Antibody Fv variants against riboflavin kinase from Sauria

Target, riboflavin kinase from Sauria, its residues written without a prefix: MRRTVAAAAAGFGLRHRAARPRHGLAPVPTAGAMRHLPYFCRGEVVRGFGRGSKELGIPTANFSEQVVESFPSDISTGIYYGWACVGNGDVHKMVLSIGWNPYYKNVKKSVETHIIHTFKEDFYGEILSIAIVGYIRPEKNFDSLDELISEIQEDIAEAKRKLDLPEHLKLKEDNFFKMLGGTIVNGH

Starting antibody Fv, heavy chain (H:) and light chain (L:), each numbered sequentially: VH: EVQLVQSGAEVKKPGESLRISCKGSGYTFTSQEVEWVRQMPGKGLEWMGDIDLDDSETNYSPSFQGHVTISADKSISTAYLQWSSLKASDTAMYYCARSKDPDLKHFEYWGQGTLVTVSS VL: DIVMTQTPLSLPVTPGEPASISCKSSQSFSLRRFILESITWYLQKPGQSPQLLIYWFSKRASGVPDRFSGSGSGTDFTLKISRVEAEDVGVYYCQNTESSPFTFGQGTKLEIK

The predicted pose of the binder on its target:
Amino acid sequence: MRRTVAAAAAGFGLRHRAARPRHGLAPVPTAGAMRHLPYFCRGEVVRGFGRGSKELGIPTANFSEQVVESFPSDISTGIYYGWACVGNGDVHKMVLSIGWNPYYKNVKKSVETHIIHTFKEDFYGEILSIAIVGYIRPEKNFDSLDELISEIQEDIAEAKRKLDLPEHLKLKEDNFFKMLGGTIVNGH
Amino acid sequence: EVQLVQSGAEVKKPGESLRISCKGSGYTFTSQEVEWVRQMPGKGLEWMGDIDLDDSETNYSPSFQGHVTISADKSISTAYLQWSSLKASDTAMYYCARSKDPDLKHFEYWGQGTLVTVSS
Amino acid sequence: DIVMTQTPLSLPVTPGEPASISCKSSQSFSLRRFILESITWYLQKPGQSPQLLIYWFSKRASGVPDRFSGSGSGTDFTLKISRVEAEDVGVYYCQNTESSPFTFGQGTKLEIK
């Protein structure tokens, strides 16, 4: 049985700014997912349902169930791109998956983040700050590991390209990444 | 090296209580789920349930819910399987197992087994 | 509950010949990006604890010889041994490792005839 730690992370995403209902010039919404983008979220990194993603060379940083429950209920499942920051570190490109975890009798939504950066150590217990910027594709089922790995590499390449567009690159410098825990982080 | 070491064989009478143990070693910082598997004499493997050593959360097979208790002591990296009142049908080999990584569910490491014999 | 059904239950094999063991699940499995749903295979040699052979449908565990292969998708999965050796004797189990309860198949006893 796998389970996430919910109590310590519950306040960060909801209290600080789990959702920005108004962005002024948000992209035209489609299927609910685009309506919510860019979506900003913060919470503690917990061990998740990444079941072998480290072994595949694509480790994920996961939020607790409680943080995931704060996501808009009509956000689409699928693969997204955006920006991520661990603690007060640098902001990196990321690929994010929103999907359904079949581990439990009652299927639960999961949000799994792959930060496109090589970290020297695991960062469980650190605070993850993300900005979900755009949508790549719906979830797919695969019959082989090779197909799965190839598709993930294509997602990473797409995320890198999209995040270099000027309109998306500016979100890397958003004040959200400079305001960890309600306190201004040194230098930004 | 990851190792799971189980307590020794037990011979019991019906109605007696019993607790057997599974102690893990060879890792220092990752929380682990420990699985219990029953094998009745001459029969196949049956998944009984698991426990997360960090928070003692359990997940039981419906076939074993209410018939055994799975518990743990995180401070000594030990999981337990216990009966309050043994039956002859509890005669079996009991294995503990775990994956090589807390994110995985295929069992890479197995204890040596604990033979429990319940007879009058 | 997901039921795992193995066939055959008994498999006598001449050394050097291939062997094939079927595992059929009551529900479909597939791999997904961050949730690797899987069928897992184990061997229990006589007098020993089970040992992991194959996970994620077809990935061999460390130290498992390449004469062992796993295949299949959906509800139908197969473990193959291209050339049976004497050391392969034992009982083979498939397991649902996708979702609780993590049920085993009944086992297939492989013997040298």

The structures here are computed, and so is every binding effect: each one is a prediction, not a measurement.

1. With L:F34Y installed, the binder is predicted to prove inferior, so the starting design remains the parent. The substitution sits in CDR-L1, where the parent's F34 packs against T60, S97 and E112. The model does not place Y34 with confidence, so its new contacts cannot be read. Tyrosine is phenylalanine plus a hydroxyl, and a likely reason for the loss is the cost of burying that extra polar group where a plain ring sat before.

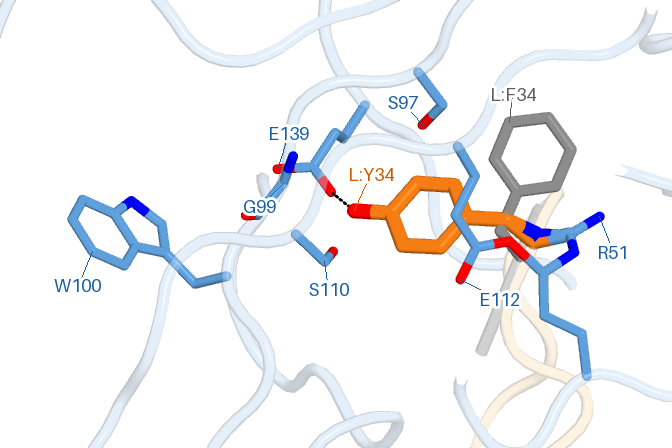
L:F34Y in close-up, old side chain gray and new one orange, with target residues R51, S97, G99, W100, S110, E112 and E139 in blue. Dashes in these pictures mark polar contacts in a single prediction; a bond that most other predictions lack is treated as absent in the text.

2. Variant L:L31F is modelled as a compromised binder and is not carried forward. L31, also in CDR-L1, does two jobs in the parent: its backbone hydrogen-bonds with the backbone of F142, and its side chain packs on F142, S144 and L145. The position of F31 is too uncertain to say which of these survives. Phenylalanine is still hydrophobic but bulkier and flat, so the inference is that this spot is sensitive to side-chain shape as well as to greasiness.

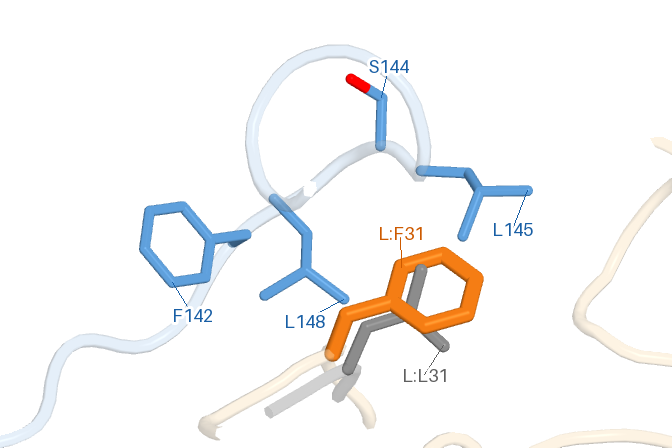
L:L31F in close-up, with target residues F142, S144, L145 and L148.

3. If we introduce L:T97R, what we see is looser predicted binding, and the parent stays as it is. T97 lies in CDR-L3 and makes only slight contact with Y103 of the target. The long, charged arginine that replaces it has no reliably predicted position. With so little contact to lose, the trouble probably comes from what is added: a much larger side chain at a place occupied by a small one.

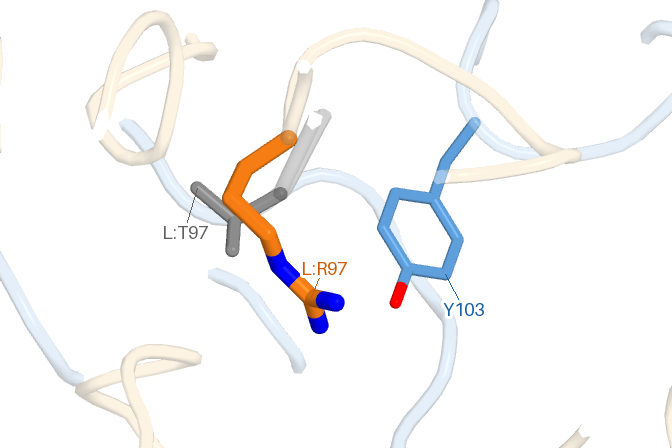
L:T97R in close-up, with target residue Y103.

4. It is L:K59Y that is being evaluated, and the resulting binder is predicted to hold the target more loosely than the parent, which is retained. K59 belongs to CDR-L2 and packs on L145, using the hydrocarbon part of a long, flexible side chain. Where Y59 goes is left unresolved by the model. A rigid aromatic ring may be less able than lysine to lie along L145, though the loss of the positive charge could matter too.

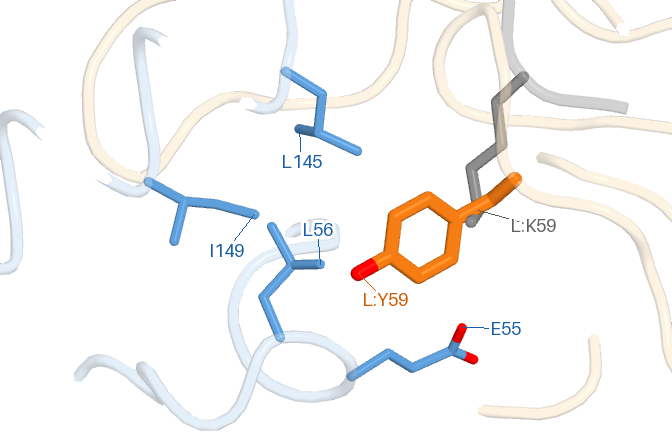
L:K59Y in close-up, with target residues E55, L56, L145 and I149.

5. With H:D103Q installed, the binder is expected to prove inferior, and the substitution is dropped. D103 is in CDR-H3, lightly touching a glycine-rich stretch of the target: R47, G48, G50, R51 and G52. Glutamine keeps the polarity but removes the negative charge, and its own contacts are not confidently modelled. Two arginines stand in that stretch, so losing an acidic neighbour is a plausible cause of the weaker prediction.

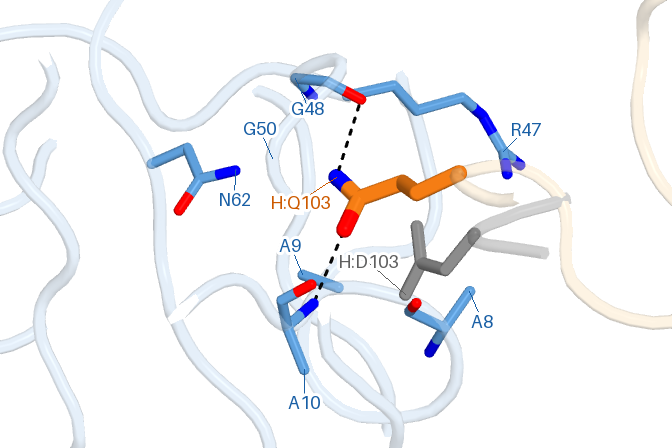
H:D103Q in close-up, with target residues A8, A9, A10, R47, G48, G50 and N62.

6. Variant L:S30D is computed to be a compromised binder, and the parent does not change. S30, in CDR-L1, hydrogen-bonds to N141 and packs on it. Aspartate could in principle also hydrogen-bond, but the prediction gives no dependable placement for it. The difference is a full negative charge, and S30 has no positively charged contact to pair with it, so an uncompensated charge at the interface is the likely cost.

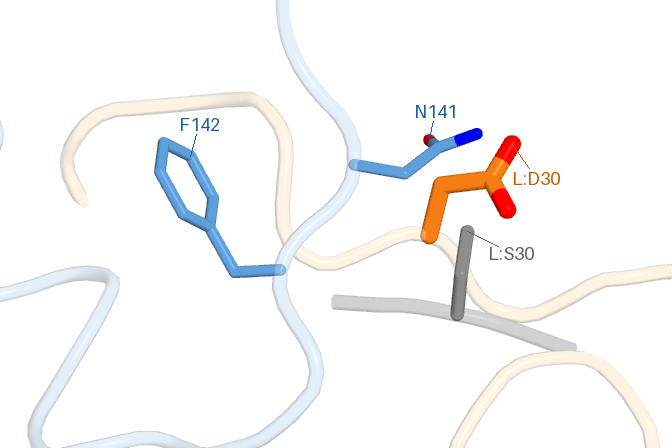
L:S30D in close-up, with target residues N141 and F142.

7. If we introduce L:T97F, what we see is again looser binding by prediction, and T97 is kept. This is the CDR-L3 position that only grazes Y103. Phenylalanine might be hoped to stack on that tyrosine, yet no trustworthy contact emerges for it. Arginine fails here as well, and what the two replacements share is size rather than charge, which suggests that the position has little room for a large side chain.

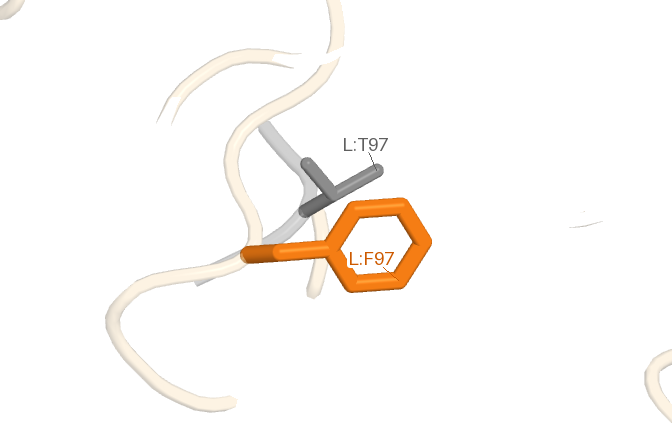
L:T97F in close-up; no target residue is close enough to be drawn.

8. It is L:L36Y that is being evaluated, and the resulting binder is predicted to be a looser binder of the target than the parent, so L36 stays. L36 is in CDR-L1 and packs on G52 and L56. The model is unsure where Y36 sits. Tyrosine is larger than leucine and brings a hydroxyl to a mostly nonpolar contact; its bulk is the simplest explanation for the loss.

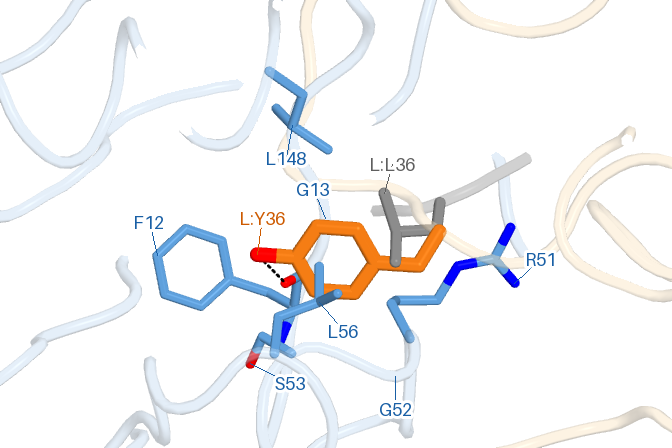
L:L36Y in close-up, with target residues F12, G13, R51, G52, S53, L56 and L148.

9. With L:L31I installed, the binder is predicted to prove inferior, and the parent is still the starting design. The position is the one in CDR-L1 whose backbone pairs with F142 while the leucine side chain packs on F142, S144 and L145. Isoleucine has the same atoms as leucine but branches closer to the backbone, and its placement is not settled. Since neither a larger hydrophobe nor an equal-sized one replaces leucine successfully, its particular shape seems to be what fits.

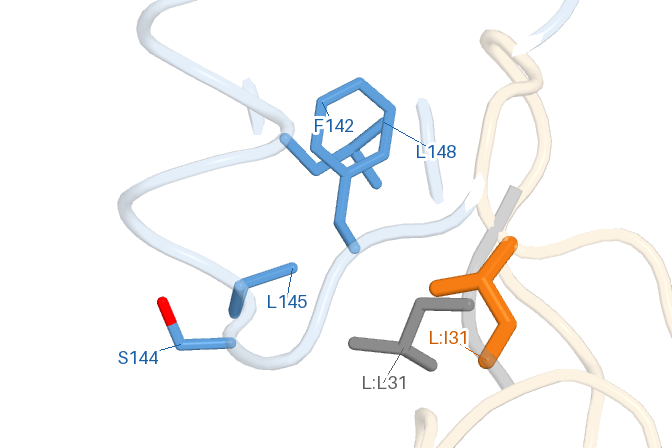
L:L31I in close-up, with target residues F142, S144, L145 and L148.

10. Variant L:S100F is modelled as an improved binder, and it becomes the new parent. In CDR-L3, S100 makes only slight contact with Y103. F100 does considerably more: its backbone hydrogen-bonds with the backbone of P102, and its ring packs on Y104 and K105. Elsewhere, L:F34 now also packs on S53. The likely reason for the gain is the broad nonpolar surface of the ring, which covers a part of the target loop that serine is too small to reach.

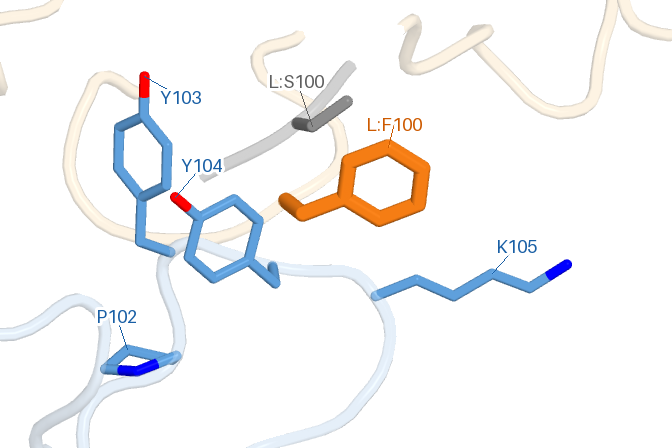
L:S100F in close-up, with target residues P102, Y103, Y104 and K105.

11. If we introduce L:E98L into the new parent, what we see is looser predicted binding, and E98 is retained. This residue, two places before F100 in CDR-L3, hydrogen-bonds to R51 through its backbone. A side-chain change need not break that bond, but L98 has no confidently predicted contacts with which to check. Leucine does remove a negative charge near the positive R51, which may explain the loss; the contacts alone do not prove it.

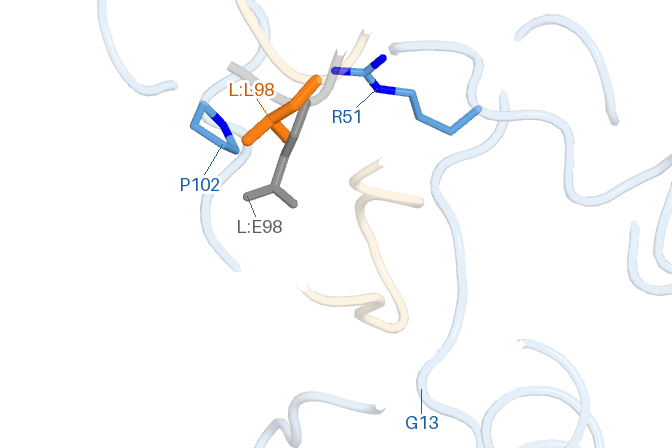
L:E98L in close-up, with target residues G13, R51 and P102.

12. It is L:S30A that is being evaluated, and the resulting binder is predicted to be as tight a binder of the target as the parent. It brings no gain, so S30 stays. A30 keeps the packing on N141 but loses the hydrogen bond to it, and L:F34 no longer packs on S53. The hydrogen bond therefore seems to be worth little overall. Aspartate at this CDR-L1 position weakens the prediction while alanine does not, which points to the added charge as the problem there.

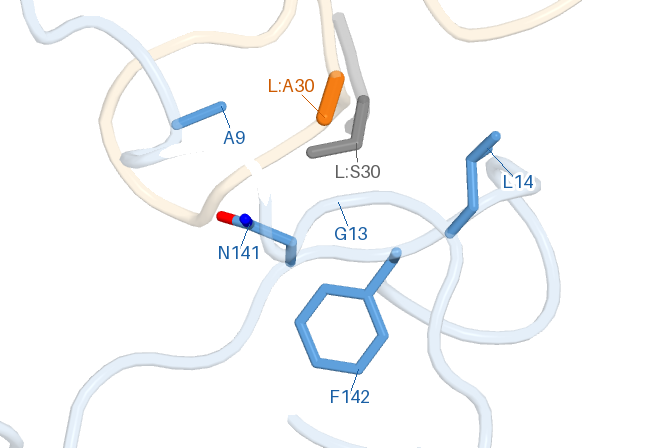
L:S30A in close-up, with target residues A9, G13, L14, N141 and F142.

13. With L:F34I installed, the binder is expected to prove equivalent to the parent, which is kept. F34 in CDR-L1 packs on S53, T60, S97 and E112; I34 packs on S97, N101, S110 and E112. The whole binder shifts on the target as well: L:R33 gains a hydrogen bond to S97 and is no longer close to the like-charged R137, while L:I35 packs on P102. Isoleucine, unlike tyrosine, adds no polar group, which probably helps to explain why it is tolerated.

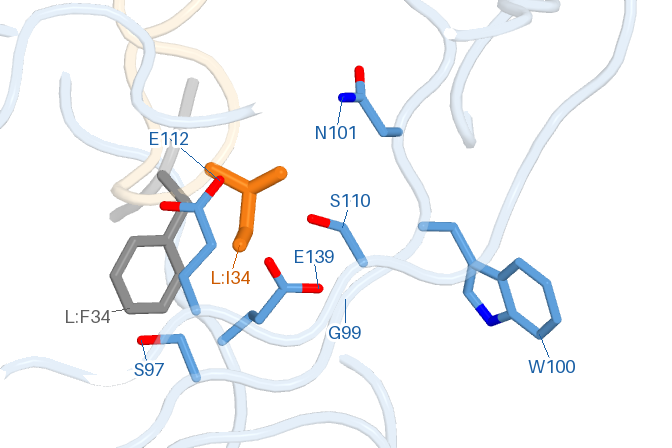
L:F34I in close-up, the old binder laid onto the new pose, with target residues S97, G99, W100, N101, S110, E112 and E139.

14. Variant L:L36P is modelled as a much improved binder, by a large margin, and becomes the new parent. L36 in CDR-L1 has a backbone-to-backbone hydrogen bond with R51 and packs on G52, L56 and L148. P36 gives up that bond and the G52 contact but still packs on L56 and L148. The pose shifts, and the heavy chain changes partners. H:N59 gains a hydrogen bond to the backbone of Y103, H:K100 a salt bridge with E55, and H:D103 packing on R47. In exchange, H:E33 and H:K105 lose hydrogen bonds to Y103, and H:D103 leaves F49. Proline is the most rigid residue, so it may hold the loop in a shape that allows this new arrangement.

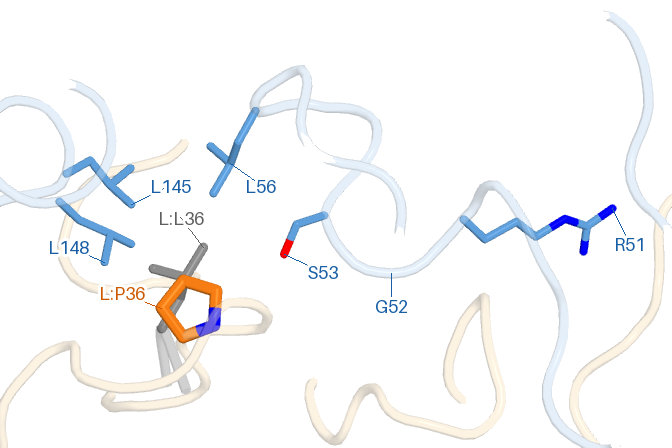
L:L36P in close-up, with target residues R51, G52, S53, L56, L145 and L148.

15. If we introduce L:R33Y, what we see is looser binding, as predicted, and the parent keeps its arginine. R33, in CDR-L1, forms a salt bridge with E112 and a hydrogen bond to Y103. Y33 turns to other residues, packing on I79, S97, F142, I152 and D155 and hydrogen-bonding to D155. The pose shifts too: L:R32 trades its hydrogen bond to N141 for one to the backbone of W100, and L:F34 leaves V95 and L96. Y33 has plenty of contacts, so the loss more likely reflects the missing positive charge opposite E112.

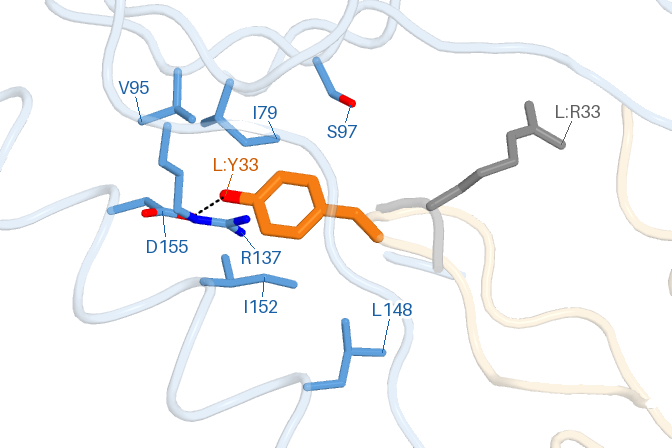
L:R33Y in close-up, with target residues I79, V95, S97, R137, L148, I152 and D155.

16. It is L:E37I that is being evaluated, and the resulting binder is predicted to be a looser binder of the target than the parent, so E37 remains. E37 closes this part of CDR-L1 by packing on Y103; I37 finds no lasting contact with the target. The pose moves, and three heavy-chain contacts that arrived with L:L36P disappear: H:N59 to the backbone of Y103, H:K100 to E55, and H:D103 on R47. H:E33 regains its hydrogen bond to Y103, H:D103 packs on G48 and L:P36 reaches L145. The loss of those polar and charged contacts plausibly outweighs the gains.

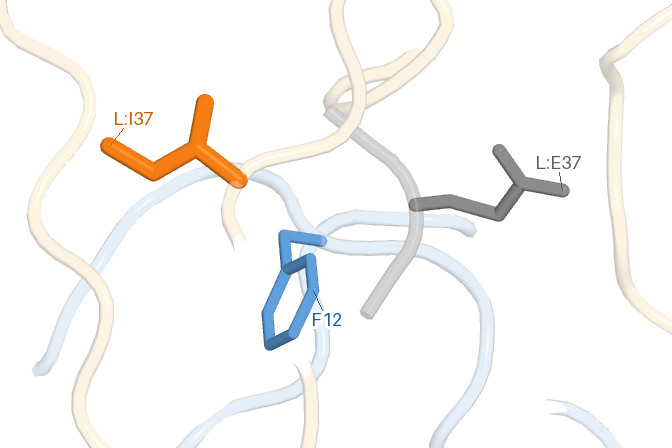
L:E37I in close-up, the old binder laid onto the new pose, with target residue F12.

17. With H:D101V installed, the binder is predicted to prove inferior, and the parent is unchanged. D101 in CDR-H3 packs on R51 and uses its side chain to hydrogen-bond to the backbone of G52. V101 packs on G50 instead. H:N59 gains packing on Y104, but H:D55 comes close to the like-charged E65, and the backbone of L:I35 loses its hydrogen bond to E112. Valine can neither make the side-chain hydrogen bond nor offer R51 a negative charge, a likely reason for the weaker result.

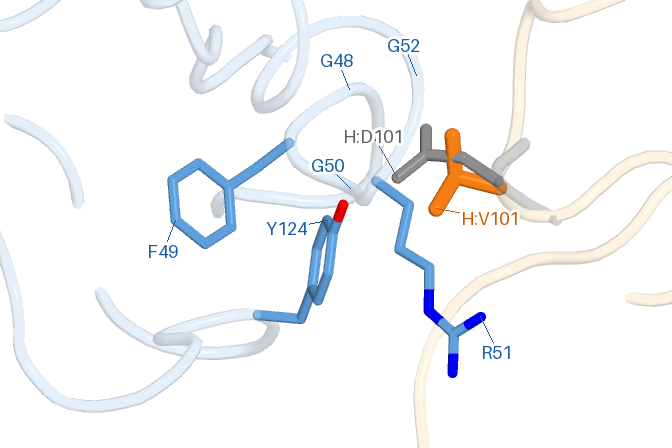
H:D101V in close-up, with target residues G48, F49, G50, R51, G52 and Y124.

The best design overall is the starting Fv with two light-chain substitutions, L:S100F and L:L36P. It is predicted to bind far more tightly than the start, and its modelled interface carries moderate confidence.

Final antibody Fv, heavy and light chains: VH: EVQLVQSGAEVKKPGESLRISCKGSGYTFTSQEVEWVRQMPGKGLEWMGDIDLDDSETNYSPSFQGHVTISADKSISTAYLQWSSLKASDTAMYYCARSKDPDLKHFEYWGQGTLVTVSS VL: DIVMTQTPLSLPVTPGEPASISCKSSQSFSLRRFIPESITWYLQKPGQSPQLLIYWFSKRASGVPDRFSGSGSGTDFTLKISRVEAEDVGVYYCQNTESFPFTFGQGTKLEIK

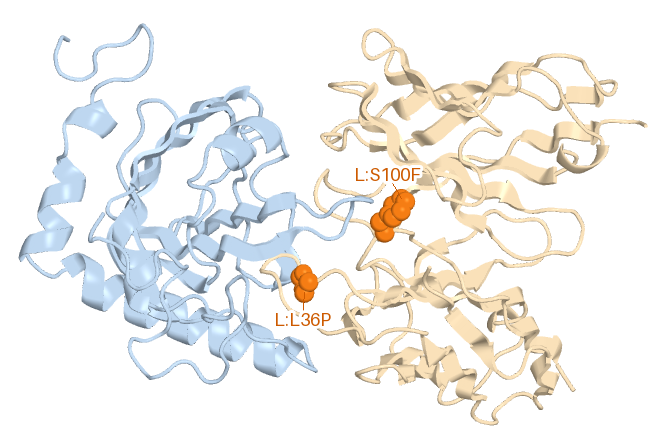
The whole final complex, target pale blue and binder pale orange, with the side chains that differ from the start shown as orange spheres.

What this target wants, as far as the predictions go, is a light chain that supplies most of the nonpolar contact and a heavy chain that supplies well-placed charge.

In CDR-L1, the predictions favor leucine at L:31 against F142, S144 and L145; phenylalanine and isoleucine both do worse. L:34 should be nonpolar: phenylalanine and isoleucine are predicted equivalent, while tyrosine loses. At L:36, against L56 and L148, proline is strongly favored over leucine, and tyrosine is disfavored, although it was tried before F100 was present. L:33 wants a positive charge facing E112. L:30 can be serine or alanine, but not aspartate. Glutamate is preferred to isoleucine at L:37.

In CDR-L3, a phenylalanine at L:100 covers P102 to K105 well, but that is no licence for bulk nearby: L:97 does better with threonine than with arginine or phenylalanine. Glutamate at L:98 is favored over leucine, for reasons the contacts leave open. In CDR-L2, lysine at L:59 is favored over tyrosine.

In CDR-H3, the predictions favor keeping aspartate at both H:101 and H:103, close to R47, R51 and G52. H:K100 with E55 and H:E57 with K108 form salt bridges in the final model, but neither residue was varied, so their worth is untested.

The things to avoid are a charge without a partner, large side chains where the parent has small ones and only slight contact, and the removal of acidic residues near the target's arginines. A substitution should also be judged by the contacts it moves elsewhere, since a single change in CDR-L1 can rearrange what the heavy chain touches.